# Mutating a nanobody against a DUF7343 domain-containing protein

Target, a DUF7343 domain-containing protein (possibly one domain of it): MKTYYAPGNGNGRENTAVVLKTLKPEERSIVNVLDAHGGTYLQKYITREAGLSRLKTHRMVAALSERGIVQVEKYGNTNQVKLAKWFHDGMHQP

Starting nanobody, numbered sequentially along the chain: DVQLVESGGGLVQPGGSLRLSCAASESIFGNSLMAWYRQGPGEQRELVAVITSDGNTGYADSVKGRFTISRDNAKNMVYLLMSNLRPEDTAVYYCNRVGGGPWGQGTQVTVSS

Backbone model:
């Protein structure tokens, strides 16, 4: 299993800030919903709270996963989506 | 056999410019978030610039306005145009996808009078 720790050692806050600059507004909304729920949430609820279609949420979660920003696991008839630890930690560093 | 090849480094004077190139295998490049990193002497490797497959970019504050990342998806190439170079930009520069490994050998950039 591949760990999505920010490659190289350094200030995780700065690395997260750099990656955040690449997010489209709707992707940022998904990240914000996840962060508001402690970094882990069900995709069906992300859809509702981000105000996106089910298809668009699915596509954007997949894209965020390809970029190493989230991890996705099957959970019943939906997915559990979790912010990658390095990314979530970088959002909350003092 | 080699999945990442960085090139274009060299010795330049302060204020100078260099253009780095990275050839990546398809398995690394794909739709990945591609990045340039650097590691100075005795320092940790740090993220310098990132670019998504559709061209959205992000830069570390220390290089913003001086460096430009770009990619050529048809050729699986990533580039870093470095302008107005400073001695503190001296480092080995590496490319990779974010969260990826293994690393290439990198390309040395030395900014010195």
């Amino acid at each position: 299993m591949k760990t999505y720790y920010a490659p190289g050692n350094g200030n995780g806050r700065e690395n997260t800030a750099v990656v955040l600059k690449t997010l489209k507004p709707e992707e940022r909304s998904i990240v914000n919903v996840l962060d508001a729920h402690g970094g882990t949430y069900l995709q069906k609820y992300i859809t509702r709270e981000a105000g996106l279609s089910r298809l668009k949420t699915h596509r954007m979660v997949a894209a965020l996963s390809e970029r190493g920003i989230v991890q996705v696991e099957k959970y019943g008839n939906t997915n559990q989506v979790k912010l990658a630890k390095w990314f979530h930690d970088g959002m909350h560093q003092p | 056999d080699v999945q990442l090849v960085e090139s274009g480094g060299g010795l330049v004077q302060p204020g100078g410019s260099l253009r780095l190139s990275c050839a990546a295998s398809e398995s690394i490049f794909g739709n990945s978030l591609m990045a340039w990193y650097r590691q100075g002497p005795g320092e940790q490797r740090e993220l310098v610039a990132v670019i998504t497959s559709d061209g959205n970019t992000g830069y570390a504050d220390s290089v913003k306005g001086r460096f430009t990342i770009s990619r050529d998806n048809a050729k699986n190439m990533v580039y870093l145009l470095m302008s107005n170079l400073r001695p503190e930009d001296t480092a080995v520069y590496y490319c990779n996808r974010v969260g990826g490994g293994p690393w290439g050998q990198g390309t040395q950039v030395t900014v010195s009078s």

All structures and binding effects here are computed, not measured.

## Round 1

The starting nanobody, as template, receives p.Asn31Arg, p.Thr57Pro, p.Gly58Phe and p.Gly99His. The original residues only graze the target: Asn31 at Glu66, Thr57 and Gly58 around Lys21 and Thr22, and Gly99 at Tyr5.

Predicted engagement of the target wanes sharply, and no reliable pose emerges. Proline and phenylalanine may distort CDR2, but the four effects cannot be separated.

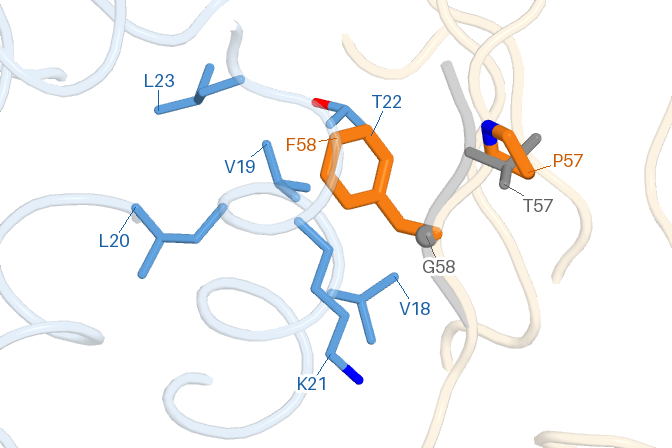
Mutations p.Gly58Phe and p.Thr57Pro overlaid on the earlier pose near target Val18 to Leu23, with old side chains gray, new ones orange and target residues blue. Here and below, any dashes link polar atoms that lie close in one sampled model; the text follows the consensus of the predictions, so the two can differ.

## Round 2

The mutations are p.Leu33Ser, p.Val50Gln, p.Gly58Arg and p.Gly99Arg. Leu33 rests on target Val19 and Arg67, and Val50 on Val18, Val19 and Thr22; both glycines make marginal contact.

This set probably impairs binding severely. The model cannot place the variant with confidence, perhaps because two hydrophobic contacts turn polar.

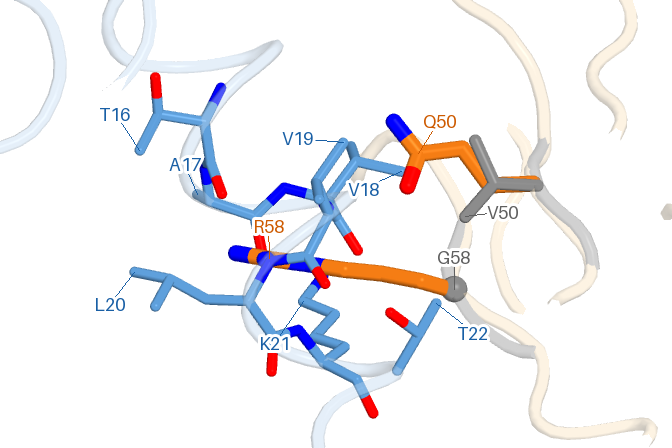
Mutations p.Gly58Arg and p.Val50Gln overlaid on the earlier pose near target Thr16 to Thr22.

## Round 3

A single mutation, p.Thr52Ser, alters a CDR2 residue lying against target Thr22 and Arg67.

Basically, it pushes predicted binding downward, and the pose becomes uncertain. Serine keeps the hydroxyl but lacks the methyl, suggesting that threonine's branched shape matters.

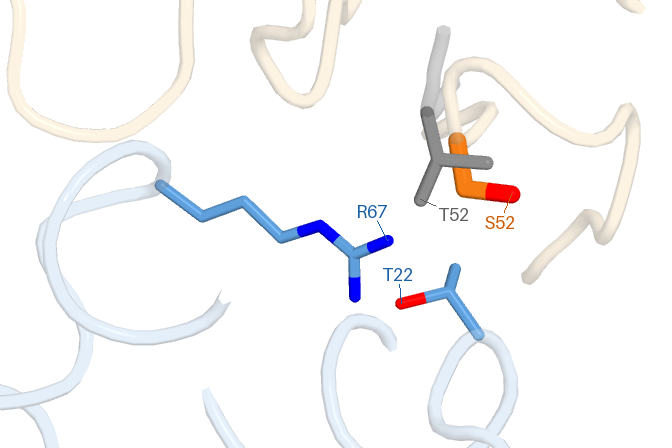
Mutation p.Thr52Ser beside target Thr22 and Arg67.

## Round 4

Mutation p.Val50Thr changes the residue that covers target Val18, Val19 and Thr22.

Modelled engagement falls steeply, leaving no dependable pose. Threonine is nearly valine's shape, so the likely cost is burying a hydroxyl against nonpolar side chains.

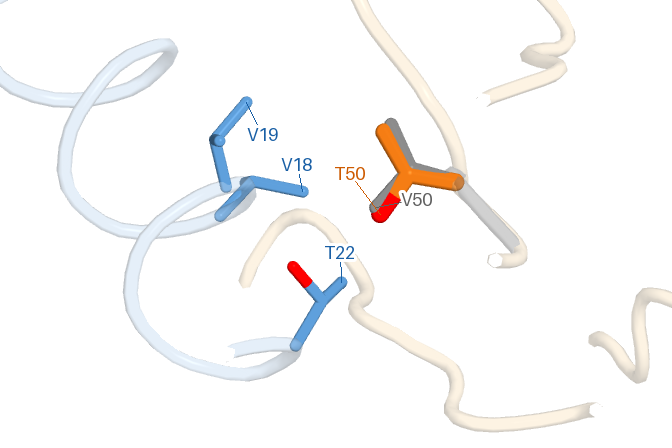
Mutation p.Val50Thr overlaid on the earlier pose at target Val18, Val19 and Thr22.

## Round 5

With p.Thr52Ala, the residue facing target Thr22 and Arg67 loses both methyl and hydroxyl.

The mutation probably impairs binding, and the pose is again unresolved. Like serine, alanine may be too small to fill this space.

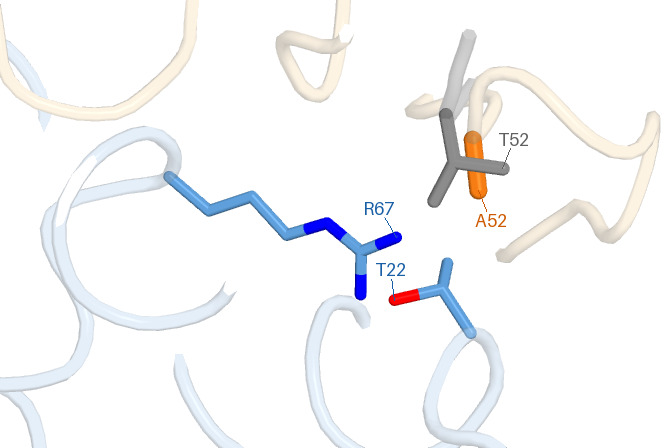
Mutation p.Thr52Ala beside target Thr22 and Arg67.

## Round 6

Mutation p.Thr57Ile replaces a CDR2 residue that just brushes target Lys21 and Thr22.

It pushes predicted binding upward, and the variant becomes the template. Ile57 remains peripheral, while the nanobody's Asn31 now presses against target Glu66. Local contacts do not explain the gain; isoleucine may stabilize its own strand.

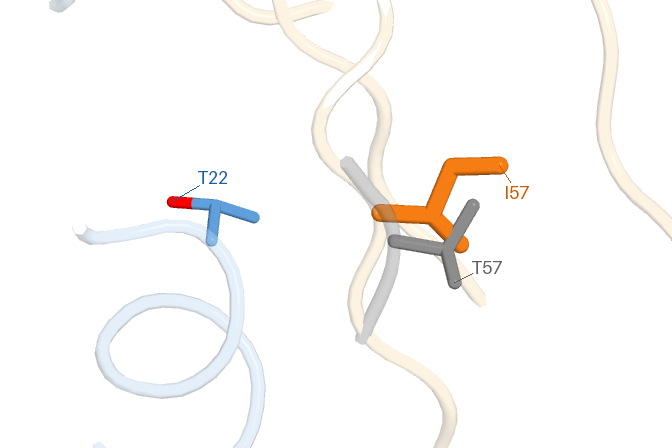
Mutation p.Thr57Ile near target Thr22.

## Round 7

The template takes p.Asn31Val, p.Leu33Phe, p.Thr52His and p.Ile57Leu. Asn31 hydrogen-bonds to target Glu66, Leu33 and Thr52 both lean on Arg67, and Ile57 skims Lys21 and Thr22.

Predicted engagement weakens greatly, with no credible pose. Valine cannot supply the side-chain hydrogen bond, and two new rings may crowd target Arg67.

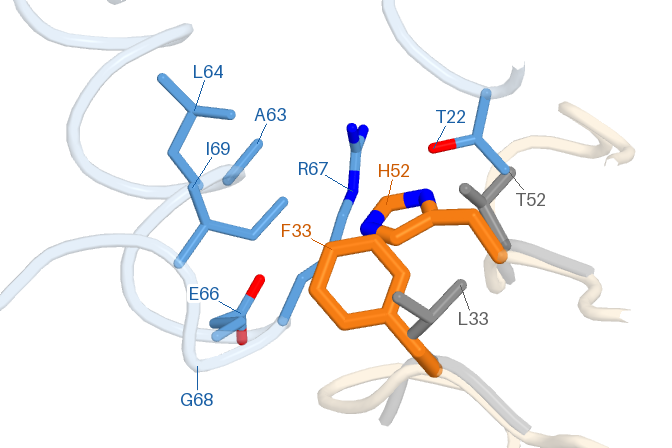
Mutations p.Leu33Phe and p.Thr52His overlaid on the earlier pose near target Thr22, Glu66 and Arg67.

## Round 8

This round combines p.Asn56Pro, p.Gly58Arg, p.Tyr59Gly and p.Arg97Asn. Asn56 sits on target Thr22, Gly58 lightly meets the same helix, and Tyr59's backbone hydrogen-bonds to Lys21. Arg97 has no consistent partner.

The combination probably impairs binding heavily, and its placement is unreliable. A rigid proline and a flexible glycine could unsettle the strand presenting that backbone bond.

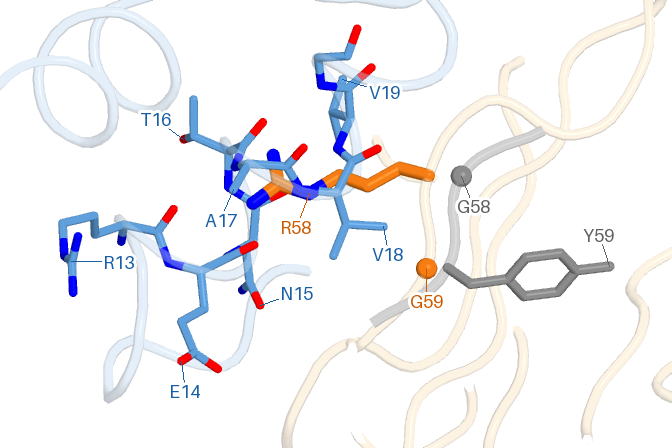
Mutations p.Gly58Arg and p.Tyr59Gly overlaid on the earlier pose along target Arg13 to Leu20.

## Round 9

Next come p.Asn31His, p.Ser32Thr, p.Tyr59Met and p.Gly100Ser. Asn31 and Tyr59 hydrogen-bond to target Glu66 and Lys21, respectively, while Ser32 grazes Glu66 and Gly100 grazes Tyr4.

Basically, these push computed binding far downward. Yet His31 and Met59 keep both bonds, Thr32 loses only a faint contact, and Ser100 brushes target Tyr5. The contacts leave so large a drop unexplained.

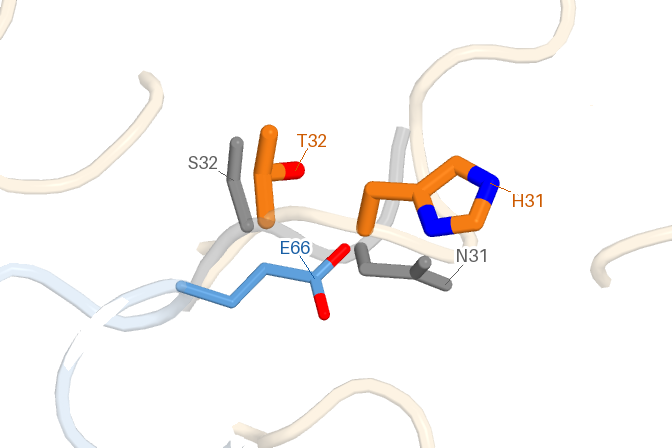
Mutations p.Asn31His and p.Ser32Thr near target Glu66.

## Round 10

The mutations are p.Asn31Ser, p.Ile57Gly, p.Gly58Ser and p.Val98Leu. Asn31 bonds to target Glu66, Ile57 and Gly58 border Lys21 and Thr22, and Val98 in CDR3 lies against Trp86.

Expected engagement wanes markedly, and no pose is trustworthy. Removing the favorable isoleucine may contribute, as may a poorer fit of leucine against target Trp86.

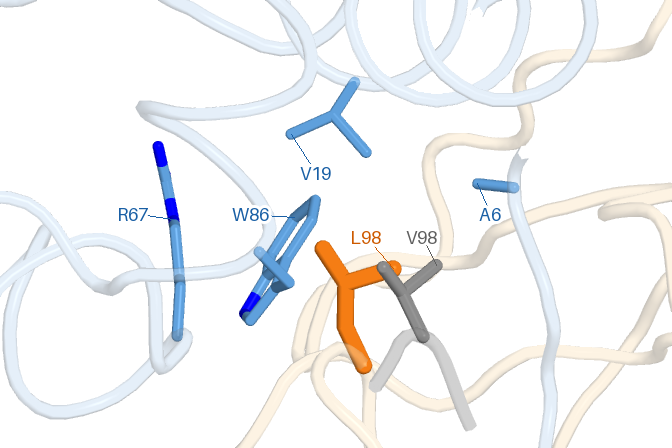
Mutation p.Val98Leu among target Ala6, Val19, Arg67 and Trp86.

## Round 11

Here p.Leu33Met, p.Tyr59Val, p.Val98Ser and p.Pro102Val enter together. Leu33 contacts target Val19 and Arg67, Tyr59 bonds to Lys21, and Val98 meets Trp86. Pro102 has no lasting contact.

They probably impair binding substantially. Met33 and Val59 preserve their contacts and Val102 grazes target Thr3, but Ser98 leaves Trp86 and only skims Arg67. That lost hydrophobic contact is a plausible cause, though it is not tested alone.

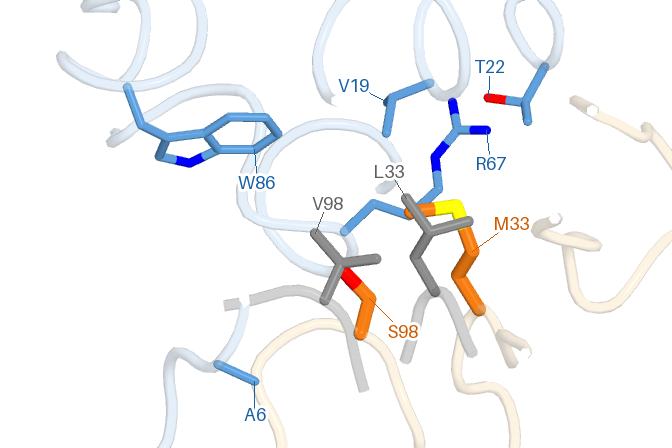
Mutations p.Leu33Met and p.Val98Ser near target Val19, Arg67 and Trp86.

## Round 12

The template receives p.Val50His, p.Asn56Glu, p.Tyr59Glu and p.Gly99Ile. Val50 covers target Val18, Val19 and Thr22, Asn56 adjoins Thr22, Tyr59 bonds to Lys21, and Gly99 brushes Thr3, Tyr4 and Ala6.

The set pushes predicted binding steeply downward, without a settled pose. Histidine may suit the nonpolar patch poorly, and nearby target lysines evidently do not make the added glutamates enough to compensate.

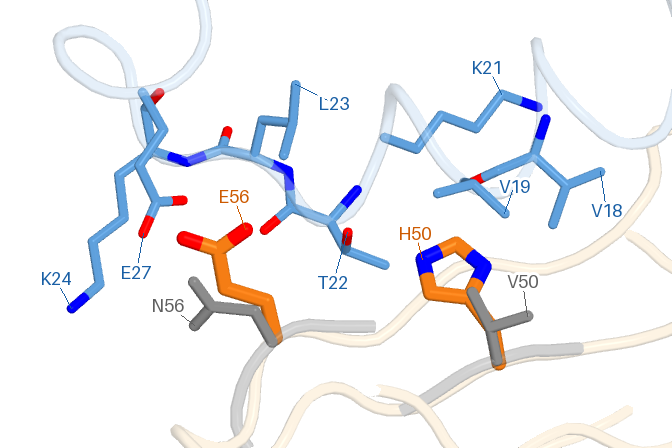
Mutations p.Val50His and p.Asn56Glu overlaid on the earlier pose near target Val18, Val19, Lys21, Thr22 and Lys24.

## Round 13

This round makes p.Ser32Ala, p.Gly99Thr, p.Gly101Thr and p.Pro102Arg. Ser32 grazes target Glu66, both glycines lightly touch the target's N-terminal segment, and Pro102 has no regular partner.

Predicted engagement intensifies, and all four mutations join Ile57 in the template. Thr99 now nestles against target Gly68, Ala32 still grazes Glu66, and Thr101 and Arg102 make no stable contact. The new packing may help, as may a stiffer CDR3 with fewer glycines, but no single mutation can be credited.

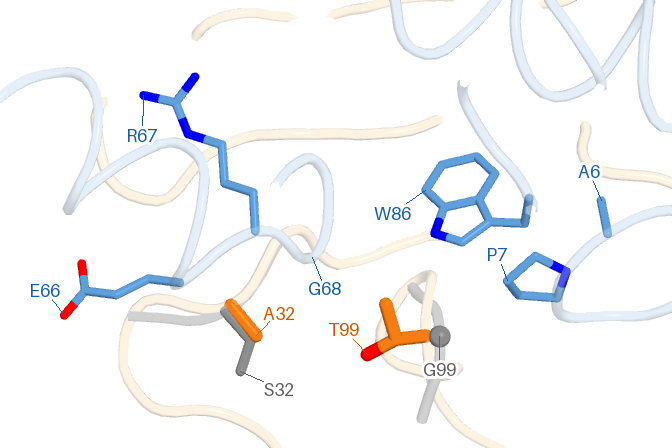
Mutations p.Gly99Thr and p.Ser32Ala near target Glu66, Arg67, Gly68 and Trp86.

## Round 14

The mutations are p.Asn31Arg, p.Ala32His, p.Asn56Thr and p.Thr99Met. In this template, Asn31 and Ala32 only skim target Glu66, while Asn56 rests on Thr22 and Thr99 on Gly68.

Together they probably impair binding greatly. Arg31 nevertheless forms a salt bridge with target Glu66, and the nanobody's Arg45 gains contact with Gly8. His32 and Thr56 keep their predecessors' partners, while Met99 trades Gly68 for Trp86. These contacts do not account for the decline, and a new salt bridge clearly guarantees nothing.

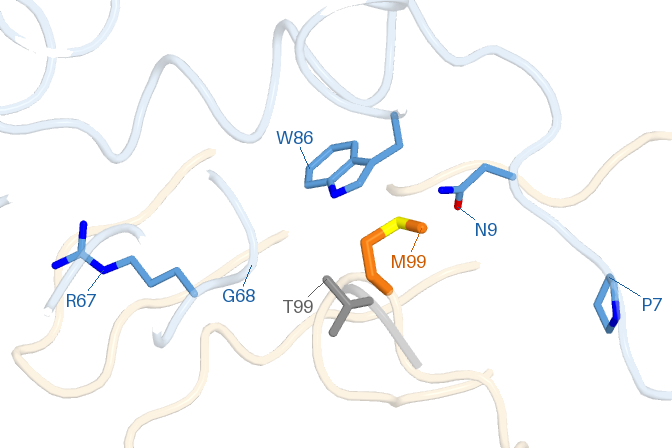
Mutation p.Thr99Met near target Pro7, Gly68 and Trp86.

## Round 15

The template takes p.Thr52Leu, p.Asp54Val, p.Asn56Asp and p.Thr99Asn. Thr52 contacts target Thr22 and Arg67, Asp54 forms a salt bridge with Lys24, Asn56 touches Thr22, and Thr99 meets Gly68.

Basically, this pushes modelled binding far downward, and the pose is indeterminate. Valine cannot pair with target Lys24, and leucine may fit threonine's space badly.

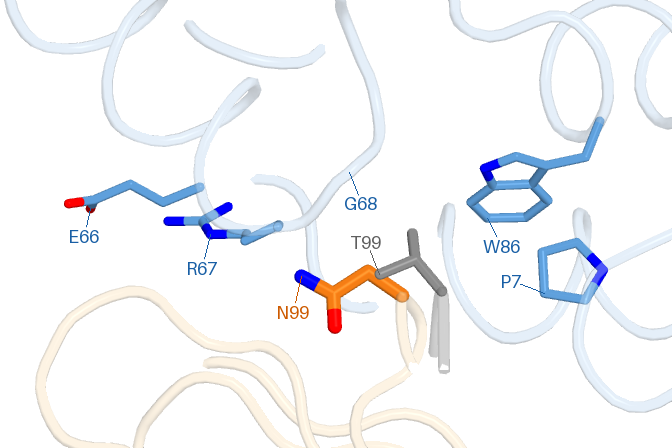
Mutation p.Thr99Asn overlaid on the earlier pose near target Pro7, Gly68 and Trp86.

## Round 16

This round joins p.Leu33Ser, p.Asp54Asn, p.Ile57Val and p.Thr99Val. Leu33 lies on target Val19 and Arg67, Asp54 pairs with Lys24, Ile57 borders Lys21 and Thr22, and Thr99 sits against Gly68.

Predicted engagement drops sharply, with no convincing pose. Losing both leucine's hydrophobic bulk and aspartate's charge offers a likely explanation.

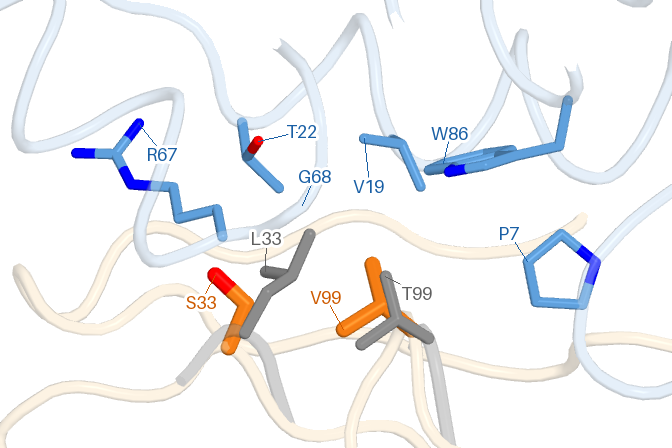
Mutations p.Thr99Val and p.Leu33Ser overlaid on the earlier pose near target Val19, Arg67 and Gly68.

## What the predictions favor

The best design is the round 13 template, carrying p.Ser32Ala, p.Thr57Ile, p.Gly99Thr, p.Gly101Thr and p.Pro102Arg. Its predicted binding is far better than the starting nanobody's, with moderate confidence in the interface.

Final sequence: DVQLVESGGGLVQPGGSLRLSCAASESIFGNALMAWYRQGPGEQRELVAVITSDGNIGYADSVKGRFTISRDNAKNMVYLLMSNLRPEDTAVYYCNRVTGTRWGQGTQVTVSS

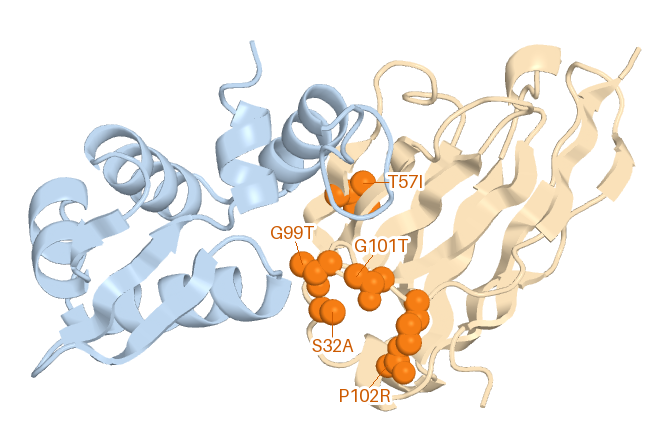
The final complex, with the target pale blue, the nanobody pale orange and side chains differing from the start as orange spheres.

The predictions favor hydrophobic cover for the target's Val18, Val19 and Thr22, supplied by the nanobody's Leu33, Val50 and framework Leu47. Position 50 appears to need a nonpolar side chain, and position 52 prefers threonine to smaller residues against target Thr22 and Arg67. In CDR3, Val98 meets target Trp86 and Thr99 meets Gly68. Isoleucine is favored over threonine at 57 despite little direct contact.

Polar contacts surround this core. The nanobody's Asp54 and Asp61 pair with target Lys24 and Lys21, Tyr59's backbone bonds to Lys21, Asn56 rests on Thr22, and Gln44 bonds to the backbone of Gly10.

The clearest things to avoid are polarity at nanobody position 50 and shrinking position 52. Serine at 33 or 98, loss of the charge at 54 and replacement of Gly58 also look unfavorable, but these appear only alongside other mutations, so their individual costs remain uncertain.